The target is the YXWGXW repeat-containing protein from Acidipila sp. EB88.

Target sequence: MRRATLLLLLGSMMPVLSAGAQYVHVQPPPPVVERPRPAPGRGYVWIPGYQRWDGNRFIWAPGKWAIAPRPRAVWMPGHWDRSPNGWRWVAGGWRG

Starting nanobody, numbered sequentially along the chain: EVQLVESGGGLVQAGGSLRLSCVASGINANLNYAAWYRQPPGNERDWVATIVEDDTRYADSVKGRFTVSRDNAKNTLYLQMNSLEPEDTATYYCWDLRRGIWGQGTLVTVSS

Structure prediction before any mutation:
């Protein structure tokens, strides 16, 4: 098996093993222009789509409406971060 | 319809500074959810920086050198670029995250 690893929230004495951050050596395309339909209701925040690497190519993962987990939460999108080693995905998350 | 227009690009020597502007116009225009991308010659657009309301995130290659800010009264997003290097040469684009629209870009050339 590959070095895929169960991530355990065991603080003090156990090693934290993670699925390794992977560098992609193909430049990601830019985000696709999306035209979100209106929000389904109050409390929804748009989560933009992103270019997802499937191991062989980039595939567009479409955006979606999601209920914010808190009244002031906003979504910080993920991004492909360019480095000398290639591109790595920096995951998005709720802020606020 | 909202439109984005970037400006402030030009030729600058390495080590120099430049401030880019992106003005949003149109009904209900705002830049509360916006990003800067750049397209080096012969490449695709690369992410530079994002602002979501008051939170910011930067590409590693520009952290500490570039700062994004917004003036809501002017519907303008700024990118302050310091300590410029030739690798920063690109066309810089403003991106509206909520409406999914690009500006037309402004060219920055950093000479050695």

Every structure and binding effect described here is predicted by computation, and none has been measured.

## Step 1: Glu53 and Gly100

It would seem that mutating Glu53 to Tyr in CDR2 and Gly100 to Met in CDR3 leaves predicted affinity for the target higher. Tyr53 rests on target Val74 as the glutamate did, but offers this hydrophobic neighbour a ring instead of a charge. Gly100 only grazes target Val33 and Glu34, whereas Met100 lies against Glu34, Pro36 and Pro48. The added packing is a plausible cause, although the two mutations cannot be credited separately. The double mutant becomes the parent, the design on which further mutations are made.

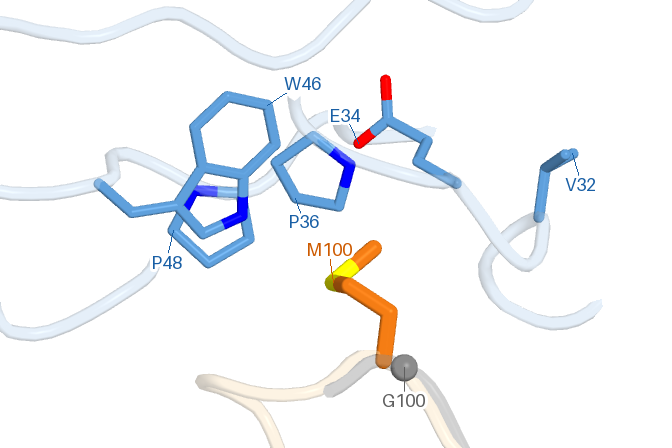
Gly100 to Met near target Glu34, Pro36, Trp46 and Pro48, with the old side chain in gray, the new one in orange and target residues in blue. The close-ups each come from a single predicted structure, whose polar contacts are dashed; the discussion ignores those that don't recur across predictions.

## Step 2: Arg98

If the binder undergoes mutation of Arg98 to Tyr, its complex is predicted to form much less readily. This CDR3 arginine just brushes target Trp46, and the tyrosine finds no lasting contact. So small a difference at the interface does not explain so large a loss. The parent keeps Arg98.

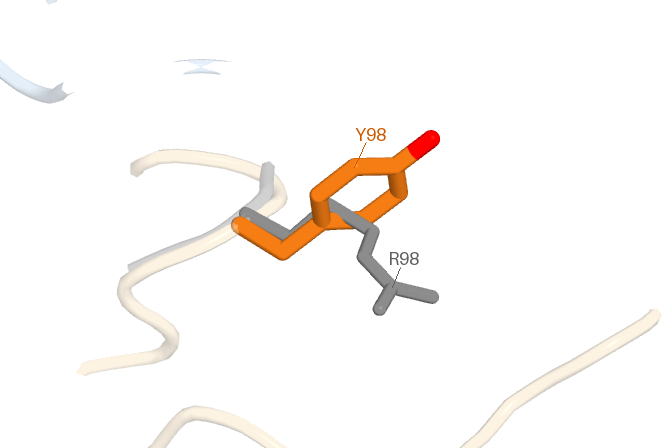
Arg98 to Tyr, with no target residue close enough to be drawn.

## Step 3: Tyr53 and Trp95

For predicted binding, mutating Tyr53 to Phe and Trp95 to Ile is harmful. Phe53 still sits on target Val74. In CDR3, however, the broad indole of Trp95 covers target Pro31 and Val33, and the smaller isoleucine holds neither. Binder Met100 trades target Glu34 for Pro31, and some packing appears elsewhere. The missing indole is the likelier cause, though it is not tested alone. Neither mutation is kept.

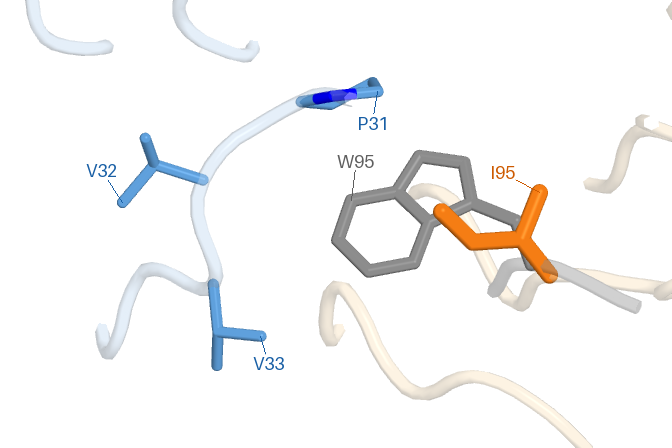
Trp95 to Ile beside target Pro31, Val32 and Val33.

## Step 4: Arg57 and Arg99

Mutating Arg57 to Glu and Arg99 to Tyr would seem to leave computed affinity far lower. In CDR2, Arg57 leans on target Met76, close to the like charge of target Arg95. Glu57 touches Met76 and His79 and forms a salt bridge with that arginine, but binder Asp55 loses its own bridge to it, so one ion pair merely replaces another. CDR3 position 99 skims target Glu34 with either side chain. These contacts leave the size of the loss unexplained, and the parent keeps both arginines.

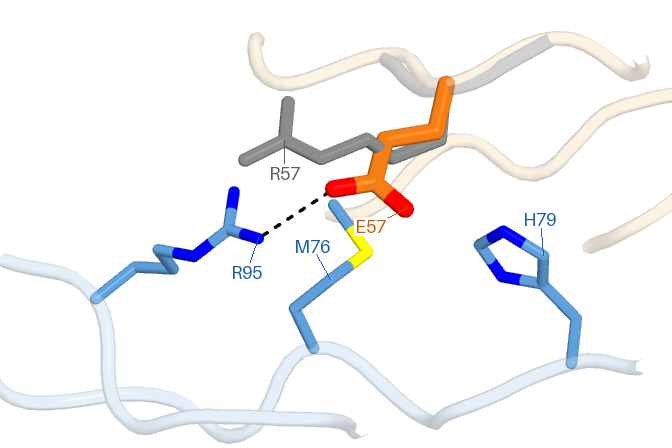
Arg57 to Glu among target Met76, His79 and Arg95.

## Step 5: Asp55

If Asp55 is mutated to Phe, the modelled complex forms more readily. The CDR2 aspartate contacts only target Arg95, through packing and a salt bridge. Phenylalanine gives up the bridge but stays against the arginine and extends to target Val74 and Gly96, while binder Thr50 gains contact with target Met76. An aromatic face can pair well with an arginine side chain, and the wider coverage probably outweighs an ion pair that must compete with water. Phe55 joins the parent.

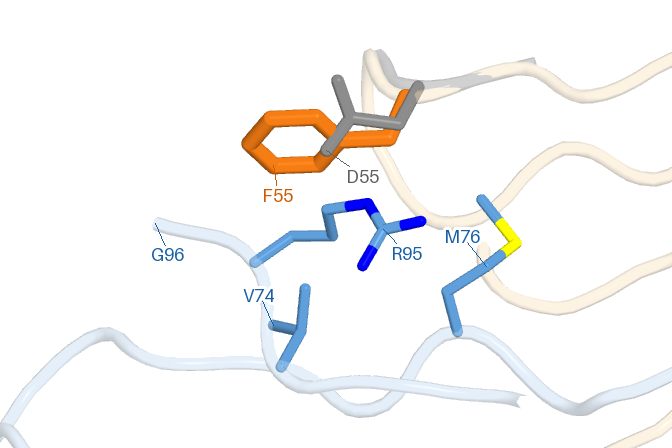
Asp55 to Phe near target Val74, Met76, Arg95 and Gly96.

## Step 6: Ala59

For binding to the target, mutating Ala59 to Tyr is predicted to be detrimental. The CDR2 alanine scarcely reaches target Asp81, while the tyrosine settles against target Arg82, and some new packing appears elsewhere. However, binder Asp46 loses its hydrogen bond to target Trp87, and binder Trp47 and Thr50 lose theirs to target His79. The bulky ring may gain its contact by shifting its neighbours out of register. Ala59 stays.

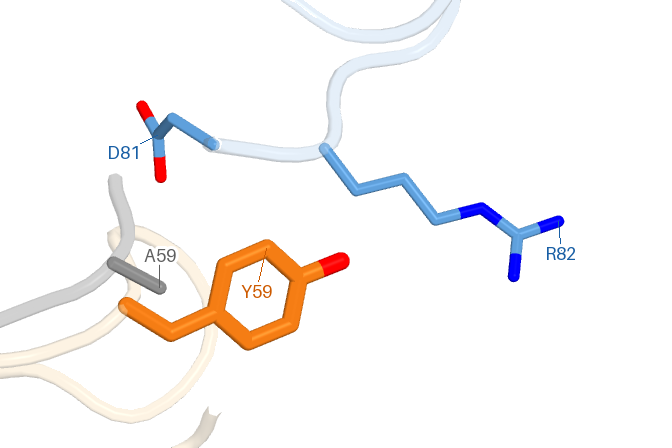
Ala59 to Tyr beside target Asp81 and Arg82.

## Step 7: Leu97

It would seem that mutating Leu97 to Pro leaves predicted affinity about where it was. At this CDR3 position, both residues present an aliphatic surface to target Pro77, which is probably why they perform alike. A new contact between binder Glu44 and target Pro30 brings no evident benefit. The parent retains Leu97.

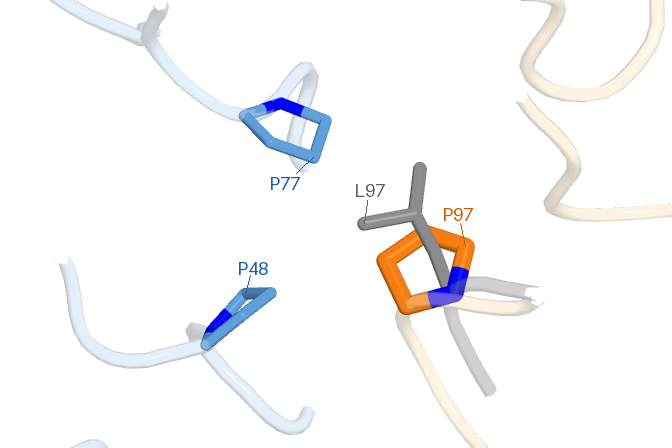
Leu97 to Pro near target Pro48 and Pro77.

## Step 8: Arg57

If the binder undergoes mutation of Arg57 to Tyr, its complex is expected to form far less readily. In the parent, Arg57 lies along target Met76 and donates a hydrogen bond to the backbone of target Ala91. The variant cannot be placed reliably on the target, so its contacts are unknown. Arginine's long, flexible chain and hydrogen-bonding tip may matter more than its repulsion from target Arg95, a reading consistent with step 4. Arg57 remains.

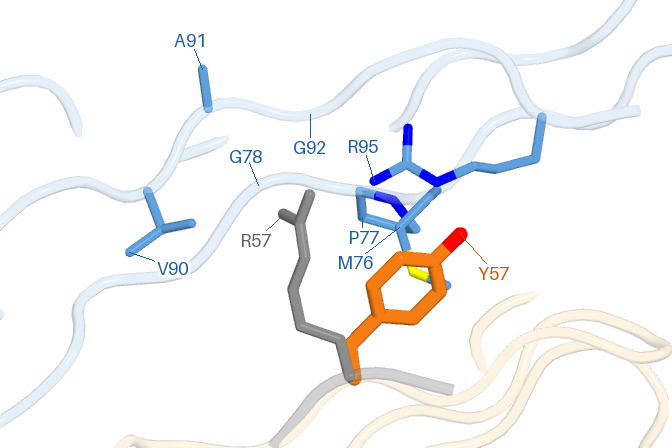
Arg57 to Tyr, with the variant laid onto the parent's pose, near target Met76, Ala91 and Arg95.

## Step 9: Met100

For computed binding, mutating Met100 to Arg is unfavorable. Both side chains rest against target Val33 and Glu34, and binder Asp46 gains packing on target Arg82, so the contacts alone do not account for the decline. Arginine forms no salt bridge with Glu34, and may pay for partly burying its charge without a return. The parent keeps Met100.

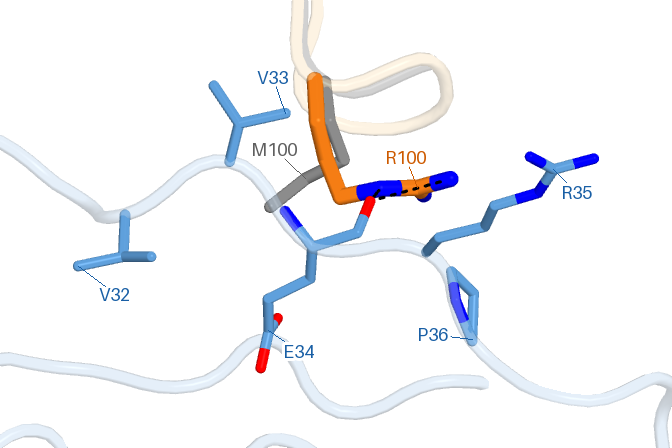
Met100 to Arg alongside target Val33, Glu34, Arg35 and Pro36.

## Step 10: Val52 and Arg57

Mutating Val52 to Met and Arg57 to Leu would seem to leave predicted affinity much lower, with no dependable binding geometry. In the parent's CDR2, compact Val52 fits against target Val74 and Met76. Methionine might crowd that site, and leucine cannot make the side-chain hydrogen bond that Arg57 gives to target Ala91. Replacing Arg57 is costly by itself in step 8, so little can be concluded about Met52. Both mutations are dropped.

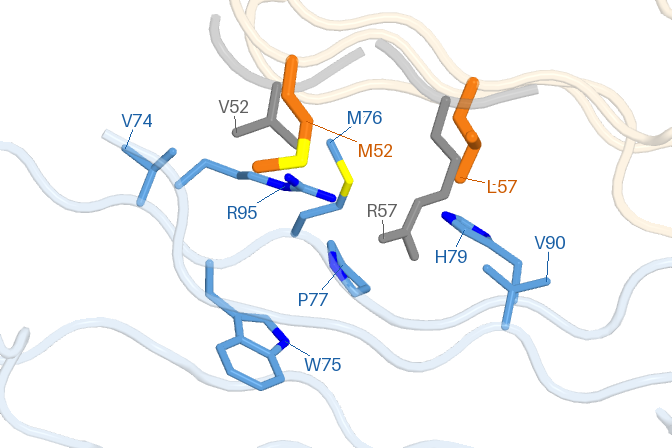
Val52 to Met and Arg57 to Leu near target Val74, Met76, His79 and Arg95.

## Step 11: Leu97

If Leu97 is mutated to Phe, the complex is predicted to form more readily. Leucine reaches only target Pro77, while phenylalanine spans both Pro77 and Pro48. Proline rings stack well on aromatic faces, which probably favors the larger side chain. Nearby, binder Met100 shifts from target Val33 to target Trp46. Phe97 is carried forward.

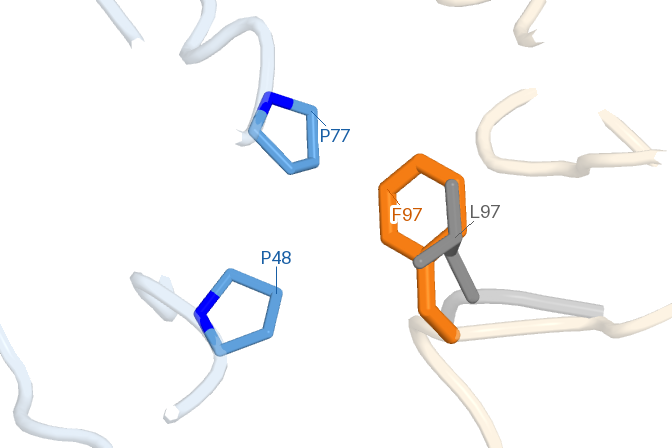
Leu97 to Phe beside target Pro48 and Pro77.

## Step 12: Phe55

For predicted binding, mutating Phe55 to Tyr is essentially inconsequential. Tyrosine preserves the packing on target Val74 and Arg95 and adds a hydrogen bond to the backbone of target Gly96. That bond may do little more than replace one to water, leaving the shared ring as the useful feature. The parent stays with Phe55.

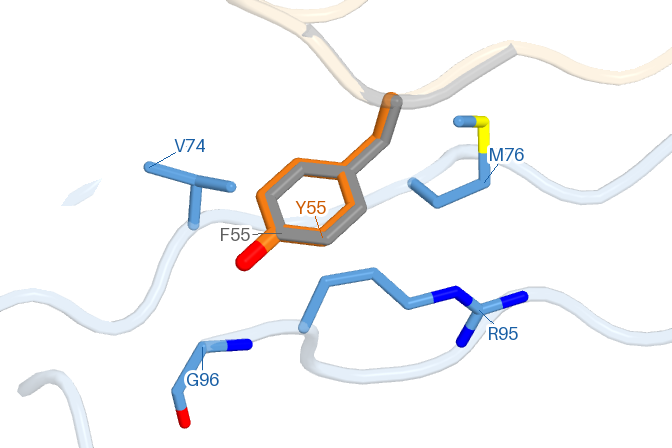
Phe55 to Tyr near target Val74, Met76, Arg95 and Gly96.

## Step 13: Phe97

It would seem that mutating Phe97 to Ile leaves modelled affinity lower. Isoleucine holds target Pro77 but lets go of Pro48, and binder Met100 regains contact with target Val33. This largely reverses step 11 and suggests that hydrophobicity alone is less useful here than a ring broad enough for both prolines. Phe97 is retained.

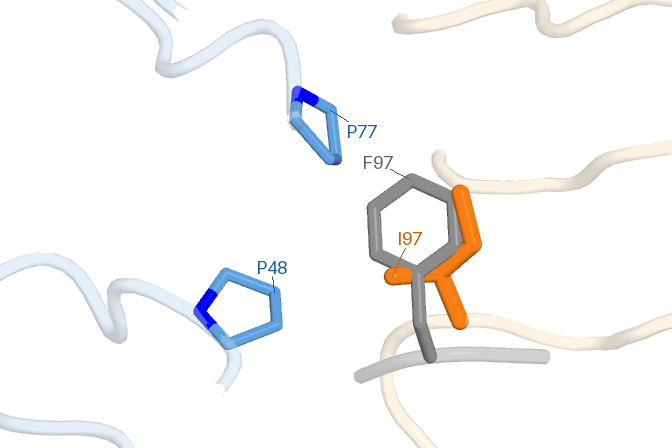
Phe97 to Ile beside target Pro48 and Pro77.

## Step 14: Val52 and Phe55

If the binder undergoes mutation of Val52 to Phe and Phe55 to Asp, its complex is expected to form much less readily. The binder also docks differently. Phe52 only grazes target Met76 and Arg95, in place of valine's packing on Val74 and Met76, and Asp55 makes no persistent contact. Undoing step 5 presumably costs something, and a ring at position 52 may be too large, but their shares cannot be separated. The parent is unchanged.

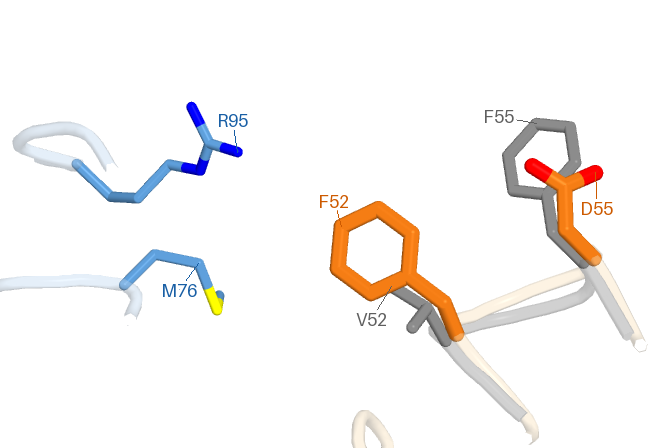
Val52 to Phe and Phe55 to Asp, with the parent laid onto the new pose, near target Met76 and Arg95.

## Step 15: Met100

For predicted binding, mutating Met100 to Arg, now with Phe97 present, is very harmful. Methionine here nestles against target Glu34, Trp46 and Pro48. Arginine touches Glu34 and Pro36 and hydrogen-bonds to the Glu34 backbone, but abandons Trp46 and Pro48. Losing this nonpolar packing may explain why the penalty is greater than in step 9. Met100 stays.

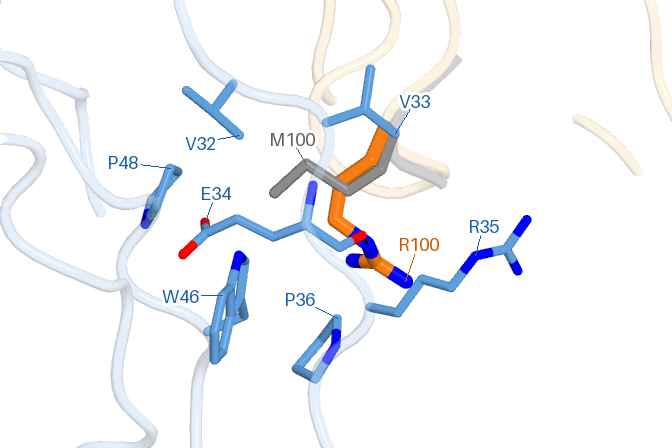
Met100 to Arg near target Glu34, Pro36, Trp46 and Pro48.

## Step 16: Phe55 and Phe97

Mutating Phe55 to Trp and Phe97 to Met would seem to leave computed affinity lower. Trp55 lies on target Arg95 and Gly96 but misses Val74. Met97 keeps target Pro77 and loses Pro48, while binder Met100 slips from target Trp46 to Val33. Each mutation gives up a hydrophobic contact, so either or both could be responsible. Neither is adopted.

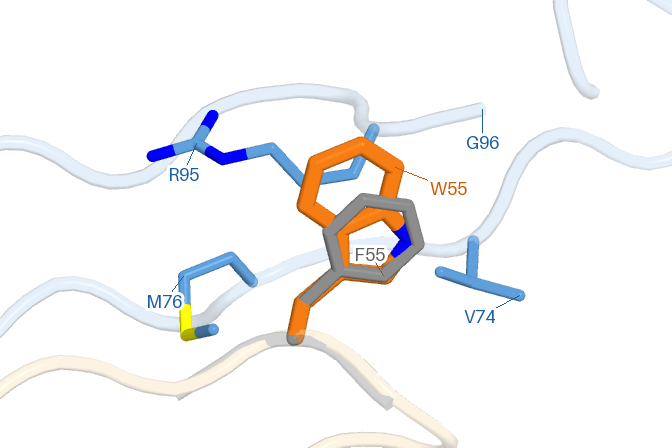
Phe55 to Trp near target Val74, Met76, Arg95 and Gly96.

## What the predictions favor

The best design is the parent from step 11, carrying Glu53 to Tyr, Asp55 to Phe, Leu97 to Phe and Gly100 to Met. Its interface is modelled with confidence, and it is predicted to bind far better than the starting nanobody.

Final sequence: EVQLVESGGGLVQAGGSLRLSCVASGINANLNYAAWYRQPPGNERDWVATIVYDFTRYADSVKGRFTVSRDNAKNTLYLQMNSLEPEDTATYYCWDFRRMIWGQGTLVTVSS

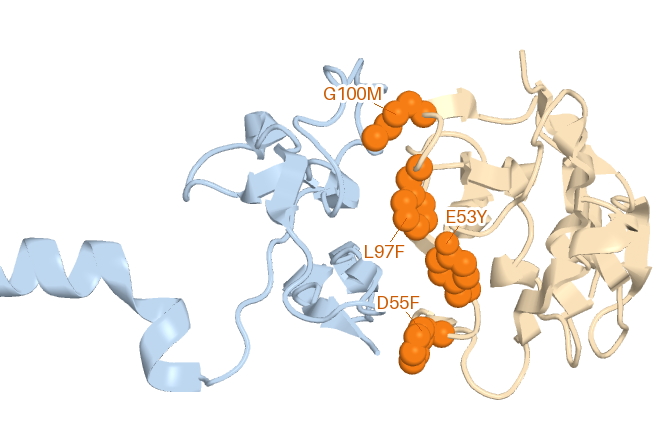
The whole final complex, with the target in pale blue, the binder in pale orange and the side chains that differ from the start as orange spheres.

In CDR3, the predictions favor broad nonpolar contact with the target's prolines. Phe97 spans target Pro48 and Pro77, and flexible, uncharged Met100 lies against target Glu34, Trp46 and Pro48. Trp95 covers target Pro31 and Val33 and appears worth keeping.

In CDR2, they favor Phe or Tyr at position 55, against target Val74 and Arg95, and Arg57, which packs on target Met76 and His79 and bonds to the Ala91 backbone. Compact Val52 and aromatic Tyr53 also meet target Val74, though neither position is varied alone.

The framework supplies contacts that no step tests directly. Binder Tyr37, Arg45 and Trp102 lie on target Pro30 or Pro31, and binder Trp47 on target His79. Binder Glu44, Asp46 and Asp60 make polar links with target Gln27, Asp81, Arg82 and Trp87.

The predictions disfavor arginine at binder position 100, an aliphatic residue in place of Phe97, and tyrosine at 57, 59 or 98. An extra salt bridge or hydrogen bond is no assurance of improvement against this target, where the computed gains accompany wider nonpolar packing with Arg57 left in place.